The target is a bacterial transglutaminase-like superfamily protein.

Target sequence: MKLESENIEAYLAADKIVNWKEPSIYNTARELTAGIPDEIGRARRLYEWVRDEIPHSHDIGTNVLTCIAGDVLKRRTGICFSKSHLLAALLRAIKIPAGFCYQIVPFPLADNQLILHGLNGIYLSSIQKWIRVDARGNTHGIDARFSLDREQLAFPINKAAGQILYDTIYAAPLKRVAERLLKYKTRTELWTDLPKPF

Starting nanobody, numbered sequentially along the chain: QVQLQESGGGLVQPGGSLRLSCAASGSISSINSLGWYRQPPGKQREWVATILRTGKTHYADSVKGRFAISRDNAKNTVYLQMNDLKPEDTAVYYCNARGRISESWGQGTQVTVSS

A model of the two together, with the target as the first chain:
């Protein structure tokens, strides 16, 4: 795994999208991890909470479109990218460095087309290791897990089919992703113009 | 392909209750979620409630606390219990089945809430 920035503070930063200084995000992160003494346990708790308790908008069929971490928390729904924004915000709020990773995966609505998928990189200082986690949401055929030794993401890659797991952990959401999420009012509109592979 | 058939619609007074049913048949193993949408007169179809394969339920804000979605797996049927009905709930209600790559709709059932 390659870091976009050598400065770990870049992976703790707050910005318009990863707005973890908002009281709702800060308080939620602390409440969810209250009584958990270790870093790994806290990270797992936040990951599993976002994976399981923030439903994917497509899975439940809502037209709600979110991008900013605070809005994902308020609306209690998002897609892969916006859920990764919320997870990073929650982790950063408790001083766990978190970044953004991307994959190229099949687009289920168009044969032989590939689309961008977003997930997270997490730095666990207690074991001095970056791990990737995918909080997209588990459903039939998807079983993403928090793992220290065997990475298990929502979408295993098939390199022969042109699928890629990009090696870089970004400190901020990719501009091409954020711009599209903010451009449209509804998930259905976005679904006709999803961020393209790079 | 999944086929969906709704039943249970009708005329009810404000504050009343109705239970909608939707029987699913066909390629049921591909379904990730079952849900209800509604189309009020002159408006676009809007999401109401969803039950996921895991059994978790989700609701639009306008119906939360008044409507309850449930599923009987043995009968492959999803239900929408509608309580404390308001005139704003008047709509054609559609059952929806959603898989990862597919979506199926029922033909709809009319619910009218009128004094």
């Amino acid at each position: 795994m390659k870091l976009e920035s050598e400065n770990i503070e870049a992976y703790l930063a707050a910005d318009k999208i990863v707005n973890w200084k908002e009281p709702s995000i800060y308080n939620t992160a602390r409440e969810l991890t209250a009584g958990i003494p270790d870093e790994i346990g806290r990270a797992r708790r936040l990951y599993e909470w976002v994976r399981d308790e923030i439903p994917h908008s497509h899975d439940i069929g809502t037209n709600v479109l979110t991008c900013i971490a605070g809005d994902v928390l308020k609306r209690r729904t998002g897609i892969c990218f916006s859920k990764s924004h919320l997870l990073a915000a929650l982790l950063r709020a408790i001083k766990i460095p978190a970044g953004f990773c991307y994959q190229i995966v099949p687009f289920p609505l168009a044969d032989n087309q590939l689309i961008l998928h977003g997930l997270n990189g997490i730095y666990l200082s207690s074991i001095q290791k970056w791990i990737r986690v995918d909080a997209r949401g588990n459903t039939h055929g998807i079983d993403a897990r928090f793992s220290l030794d065997r990475e298990q993401l929502a979408f295993p890659i098939n390199k022969a089919a042109g699928q890629i797991l990009y090696d870089t952990i970004y400190a901020a959401p990719l501009k091409r992703v954020a711009e599209r999420l903010l451009k449209y009012k509804t998930r259905t509109e976005l679904w006709t113009d999803l961020p393209k592979p790079f | 392909q999944v086929q969906l058939q709704e039943s249970g619609g009708g005329l009810v007074q404000p504050g009343g209750s109705l239970r909608l049913s939707c029987a699913a048949s066909g390629s049921i193993s591909s379904i990730n979620s079952l849900g209800w949408y509604r189309q009020p007169p002159g408006k676009q179809r809007e999401w109401v409630a969803t039950i996921l394969r895991t059994g978790k339920t989700h609701y639009a804000d306008s119906v939360k606390g008044r409507f309850a979605i449930s599923r009987d797996n043995a009968k492959n049927t999803v239900y929408l219990q509608m309580n404390d009905l308001k005139p704003e709930d008047t709509a054609v209600y559609y059952c929806n089945a959603r898989g990862r790559i597919s979506e199926s709709w029922g033909q709809g059932t009319q619910v009218t809430v009128s004094s």

All structures and outcomes here come from computation rather than experiment.

What does tryptophan in place of the binder's Arg100 do to affinity?

Result: It leaves predicted affinity about the same. In CDR3, arginine only grazes target His58 and Pro108, whereas tryptophan rests against Pro108, Ile142 and Phe155. Binder Tyr37 gains a hydrogen bond to the target's Ile60 backbone, but Trp47 and Thr50 lose theirs, perhaps offsetting the new packing. The starting nanobody remains the parent sequence, the best design so far.

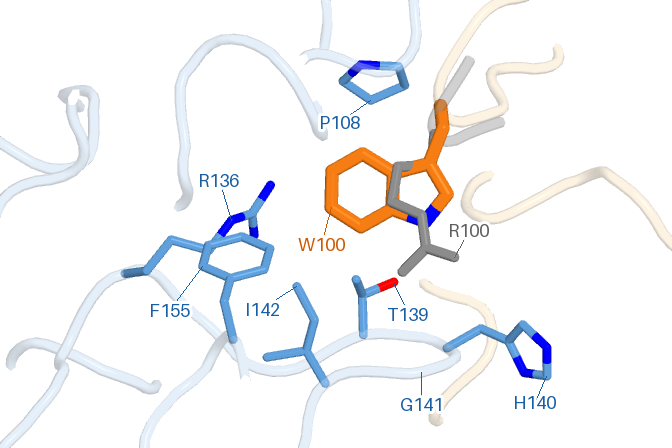
Tryptophan (orange) in place of Arg100 (gray), with target residues in blue, including Pro108, Ile142 and Phe155. Throughout, dashed lines are the polar contacts of just the one model drawn; only those that persist from model to model count as bonds in the text.

Were the binder to carry aspartate in place of Asn32, phenylalanine in place of Leu52 and tryptophan in place of Arg100, how would it fare?

Result: Likely better than the parent sequence, which it replaces. Asp32 hydrogen-bonds to target His140, which asparagine hardly reached. Phe52 extends leucine's contact with target Ile60 to Asp59 and Thr139, and Trp100 meets Pro108, His140 and Phe155. Tryptophan alone made no clear difference, so the gain seems to need at least one of its companions.

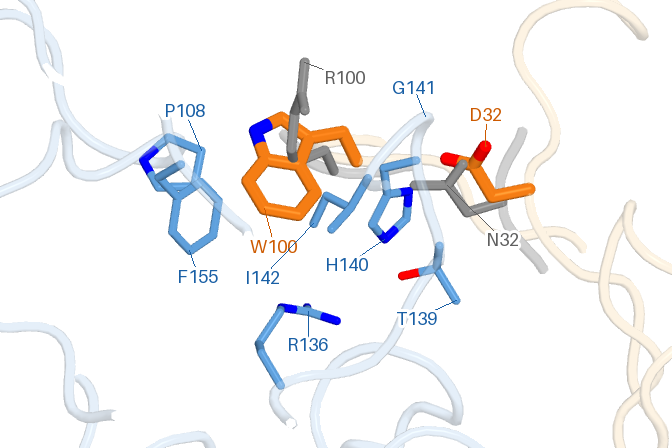
Tryptophan in place of Arg100 and aspartate in place of Asn32, near target Pro108, His140 and Phe155.

Compared with the parent sequence, does phenylalanine in place of Ile31 improve binding?

Result: Yes, predicted binding improves, and the substitution is kept. Neither side chain at this CDR1 position touches the target consistently, and binder Phe52 and Arg98 lose their packing against target Ile60. The contacts do not explain the gain.

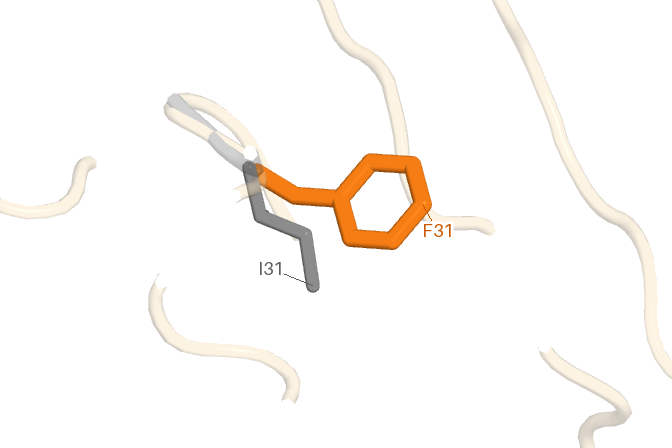
Phenylalanine in place of Ile31, with no target residue near enough to draw.

Good or bad for binding: aspartate in place of Thr50 with glutamate in place of the binder's His58?

Result: Very bad, by prediction, so neither is kept. Thr50 lay against target Ile60, while binder His58 touched Glu53 and Pro55 and bonded to the Asp52 backbone. The candidate cannot be placed reliably on the target, possibly because that acidic patch repels the added negative charges.

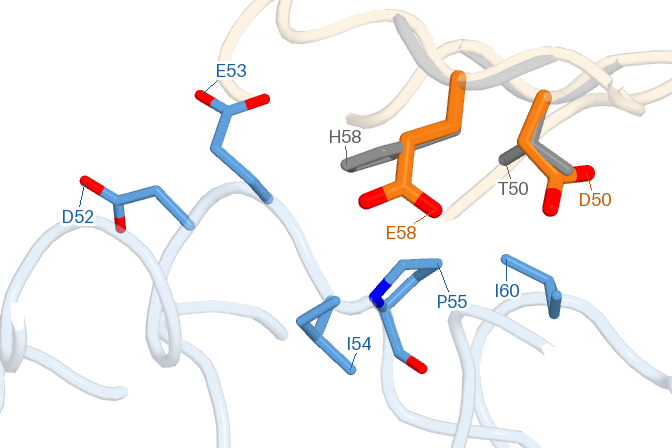
Glutamate in place of His58 and aspartate in place of Thr50, laid onto the parent's pose near target Asp52, Glu53 and Ile60.

Are leucine in place of Phe52 and glutamine in place of Lys56 a help, a hindrance or neither?

Result: A large predicted hindrance, and the parent sequence stands. Leucine gives up the ring's packing against target Asp59 and Thr139. Glutamine trades a salt bridge with target Glu53 for a hydrogen bond to the Asp52 backbone. Either loss in CDR2 could be responsible.

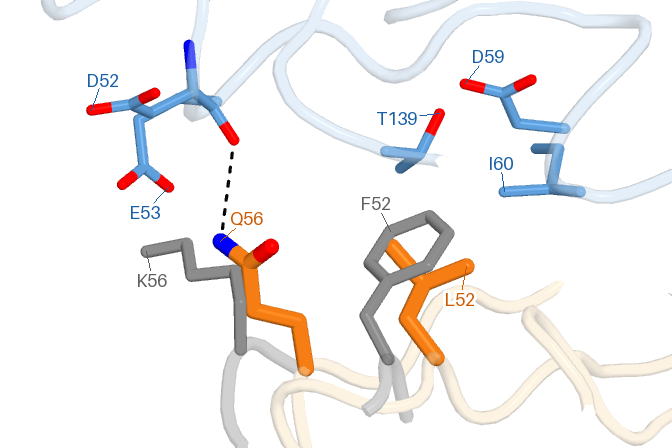
Leucine in place of Phe52 and glutamine in place of Lys56, near target Asp52, Glu53 and Asp59.

Is binding gained or reduced with asparagine in place of Asp32, leucine in place of Phe52 and tyrosine in place of the binder's His58?

Result: Sharply reduced in the model, so all three are dropped. Asn32 merely brushes target His140, and Leu52 again makes little contact. Tyr58 meets target Pro55 and Ile60 but lacks histidine's bond to Asp52, while binder Arg98 loses its bond to the target's His58 backbone. Leu52 recurs in two poor candidates, which is suggestive but does not isolate it.

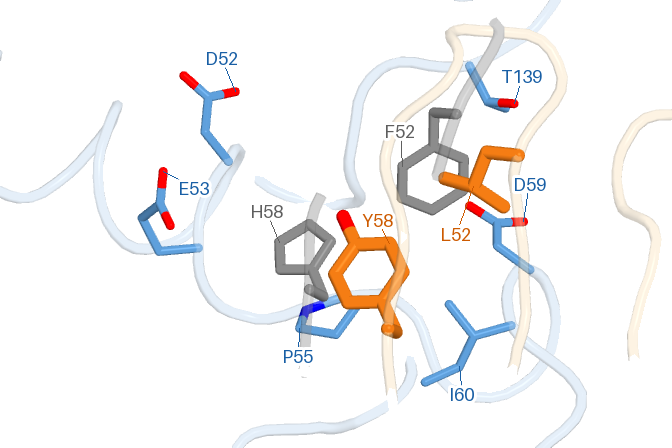
Tyrosine in place of His58 and leucine in place of Phe52, near target Pro55, Asp59 and Ile60.

What do lysine in place of Gly99 and tyrosine in place of Ile101 do to affinity?

Result: They raise predicted affinity, and both join the parent sequence. Tyr101 keeps isoleucine's contacts with target Pro108 and Leu109 and also reaches target His58, while binder Phe52 regains Ile60. Lys99, like glycine, scarcely meets the target. The broader ring is a plausible contributor, though the substitutions are not tested separately.

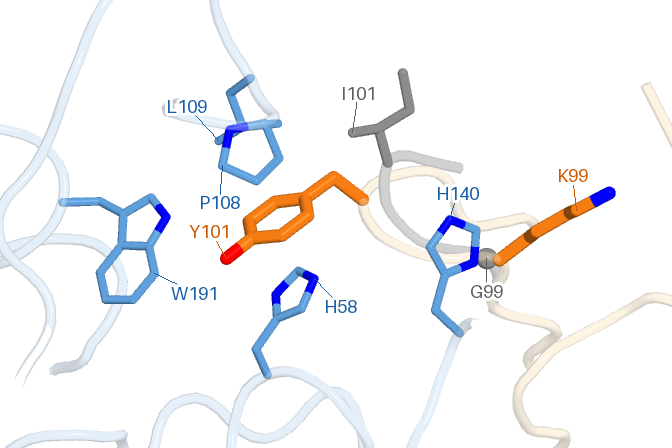
Tyrosine in place of Ile101 and lysine in place of Gly99, near target His58, Pro108, Leu109 and His140.

Were the binder to carry serine in place of Arg98 and isoleucine in place of Tyr101, how would it fare?

Result: Likely far worse than the parent sequence, which stays. No trustworthy bound arrangement emerges. Arg98 hydrogen-bonded to both the backbone and side chain of target His58, and Tyr101 leaned on the same residue, so shortening both may release that hold.

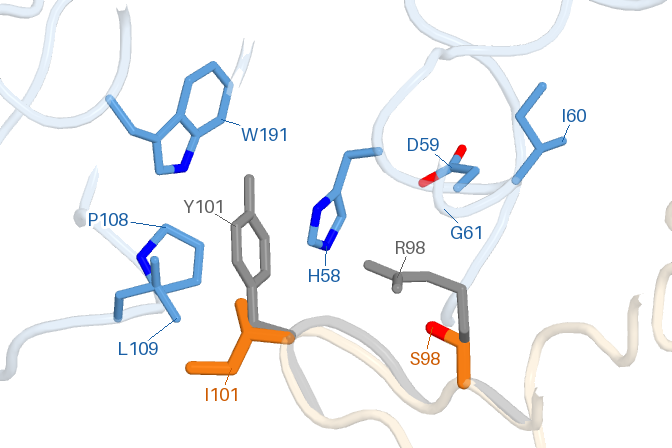
Serine in place of Arg98 and isoleucine in place of Tyr101, laid onto the parent's pose near target His58, Gly61 and Pro108.

Does binding improve on the parent sequence with glutamate in place of Asp32, threonine in place of Arg98 and histidine in place of Trp100?

Result: No, predicted binding declines steeply, and the candidate is discarded. Its position on the target is uncertain. Asp32's bond to target His140, Arg98's bonds to target His58 and Trp100's broad packing are all put at risk together, so no single cause can be named.

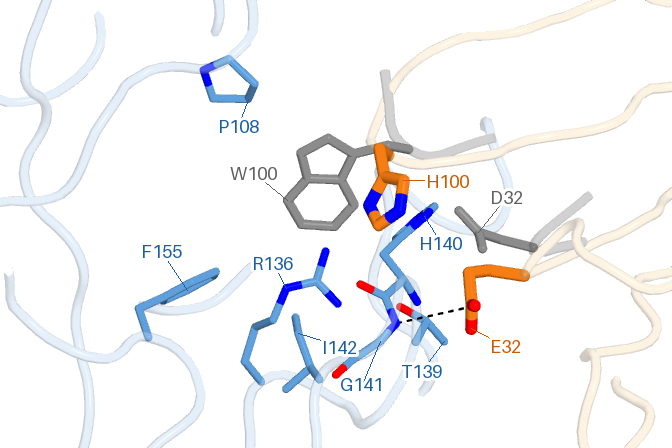
Histidine in place of Trp100 and glutamate in place of Asp32, near target Pro108, His140 and Phe155.

Good or bad for binding: glutamine in place of Arg98?

Result: Very bad in the model, which yields no dependable complex, so Arg98 stays. This lone substitution shows that arginine matters despite the nearby positive charge of target Arg187. Glutamine can also donate hydrogen bonds, but may lack the reach or geometry to engage target His58.

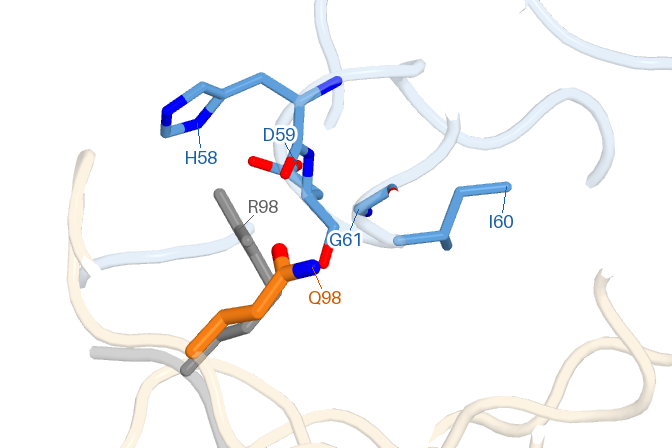
Glutamine in place of Arg98, near target His58, Asp59, Ile60 and Gly61.

What is the verdict on methionine in place of Tyr101: a help, a hindrance or neither?

Result: A major predicted hindrance, so tyrosine is retained. Methionine still touches target His58, Pro108 and Leu109 and even adds Trp191, so the contacts alone do not account for the drop. A flat, rigid ring may suit this surface better than a flexible chain.

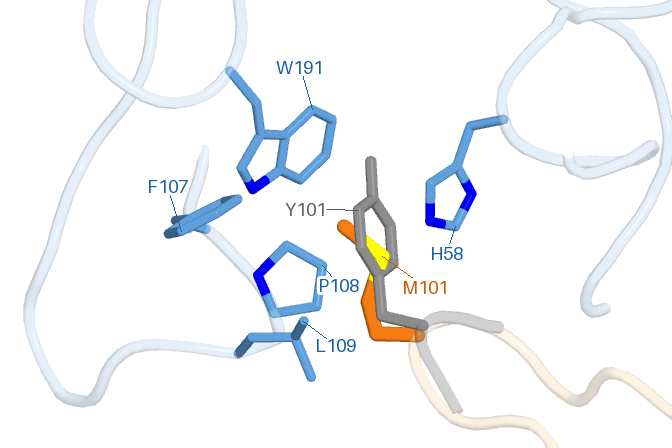
Methionine in place of Tyr101, near target His58, Pro108, Leu109 and Trp191.

Is binding gained or reduced with isoleucine in place of Thr50 and arginine in place of Lys56?

Result: Predicted binding is greatly reduced, and the parent sequence is unchanged. Thr50 sat against target Ile60 and Lys56 paired with Glu53, but the candidate finds no convincing placement. Although the charge is preserved, either larger side chain might crowd this part of the interface.

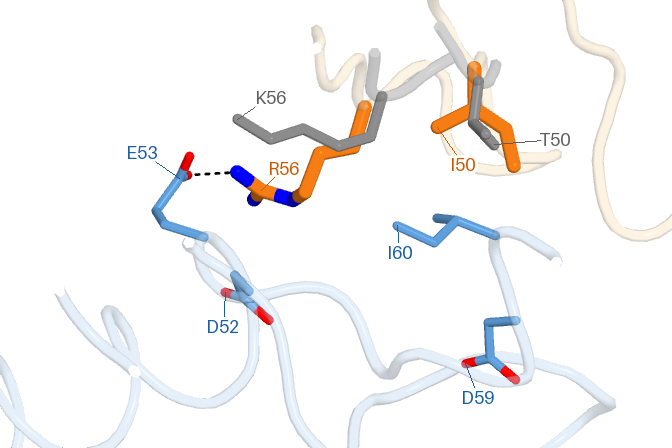
Arginine in place of Lys56 and isoleucine in place of Thr50, near target Glu53 and Ile60.

What does phenylalanine in place of the binder's His58 do to affinity?

Result: It raises computed affinity and is carried forward. Phenylalanine lies against target Glu53 and Pro55 as histidine did, and binder Trp47 regains its hydrogen bond to the Ile60 backbone. A less polar ring probably suits the proline. Tyrosine here fared poorly, but came with two other substitutions.

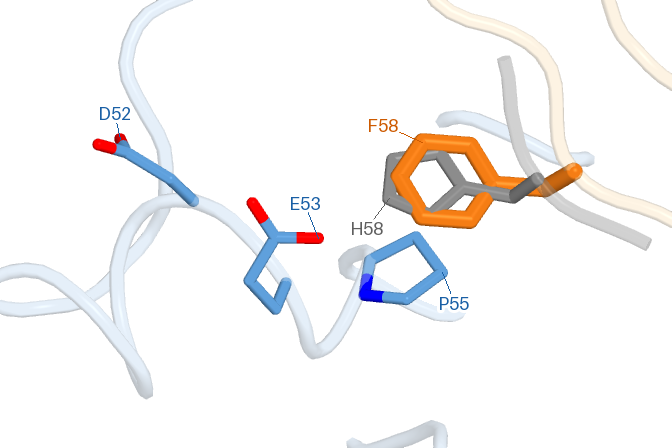
Phenylalanine in place of His58, near target Asp52, Glu53 and Pro55.

Were the binder to carry asparagine in place of Ser33, how would it fare?

Result: Likely worse than the parent sequence, so serine stays. Asparagine keeps the bond to the target's Asp59 backbone, presses against that residue and adds bonds to Thr139 and His140, yet binder Phe52 loses contact with Ile60. The new bonds may not repay the lost packing and the cost of burying a polar amide.

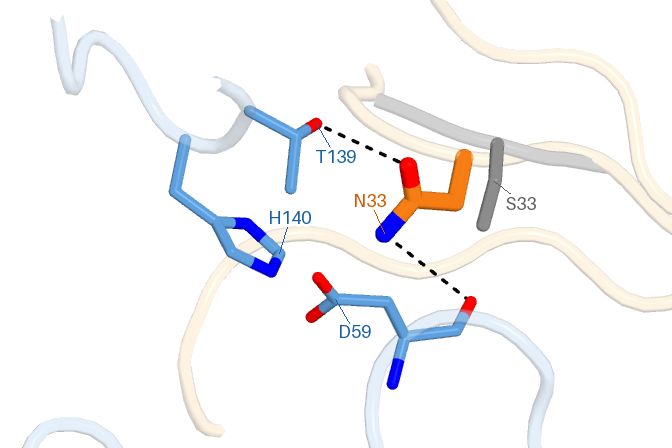
Asparagine in place of Ser33, near target Asp59, Thr139 and His140.

Relative to the parent sequence, does binding improve with lysine in place of Asp32, asparagine in place of Lys56 and glutamine in place of Trp100?

Result: No, expected binding falls heavily, and none is kept. The new contacts cannot be modelled with confidence. The candidate reverses the charge beside target His140, removes Glu53's salt-bridge partner and takes away the ring facing Pro108, Ile142 and Phe155, and each could contribute.

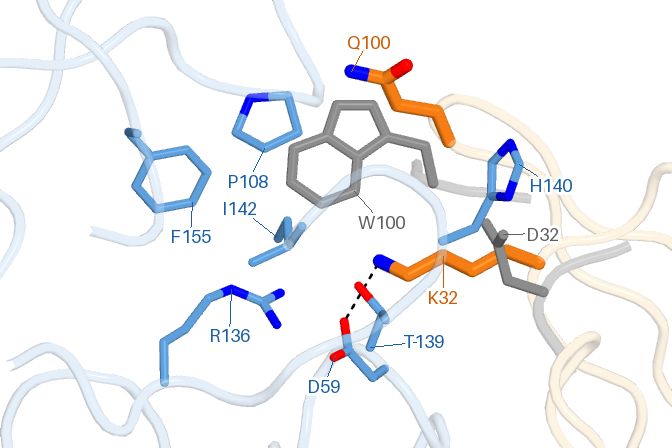
Glutamine in place of Trp100 and lysine in place of Asp32, near target Pro108, His140 and Phe155.

The best design overall carries Phe31, Asp32, Phe52, Phe58, Lys99, Trp100 and Tyr101, and is predicted to bind far better than the starting nanobody, with a confidently modelled interface.

Final sequence: QVQLQESGGGLVQPGGSLRLSCAASGSISSFDSLGWYRQPPGKQREWVATIFRTGKTFYADSVKGRFAISRDNAKNTVYLQMNDLKPEDTAVYYCNARKWYSESWGQGTQVTVSS

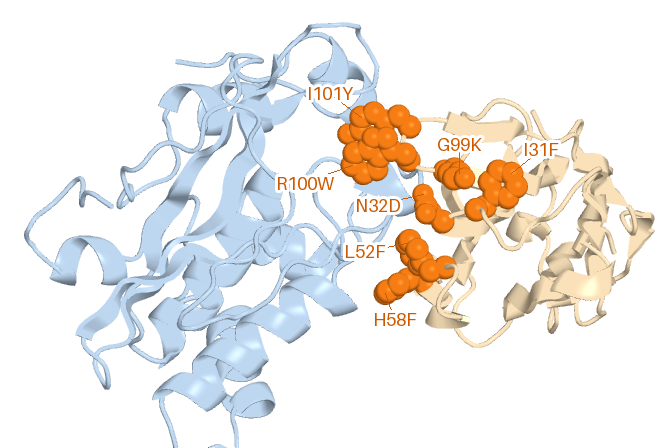
The final complex, with the target pale blue, the binder pale orange and side chains that differ from the start as orange spheres.

The predictions favor a binder that grips the target's His58 to Ile60 stretch with hydrogen bonds from Arg98, Ser33, Tyr37 and Trp47, with the strongest evidence for arginine at 98. Around these they favor aromatic side chains: Phe52 on target Asp59 and Ile60, Phe58 on Pro55, Tyr101 on His58, Pro108 and Leu109, and Trp100 on Pro108, Ile142 and Phe155, though tryptophan alone brings no clear gain. They also support keeping Asp32 beside target His140, Lys56 opposite Glu53 and a small, neutral Thr50 against Ile60, along with Phe31, whose benefit is unexplained.

They disfavor shortening Arg98, methionine at 101 and asparagine at 33. Less certainly, because the substitutions came in groups, they argue against acidic residues at binder positions 50 and 58, leucine at 52 and extra bulk at 50 and 56.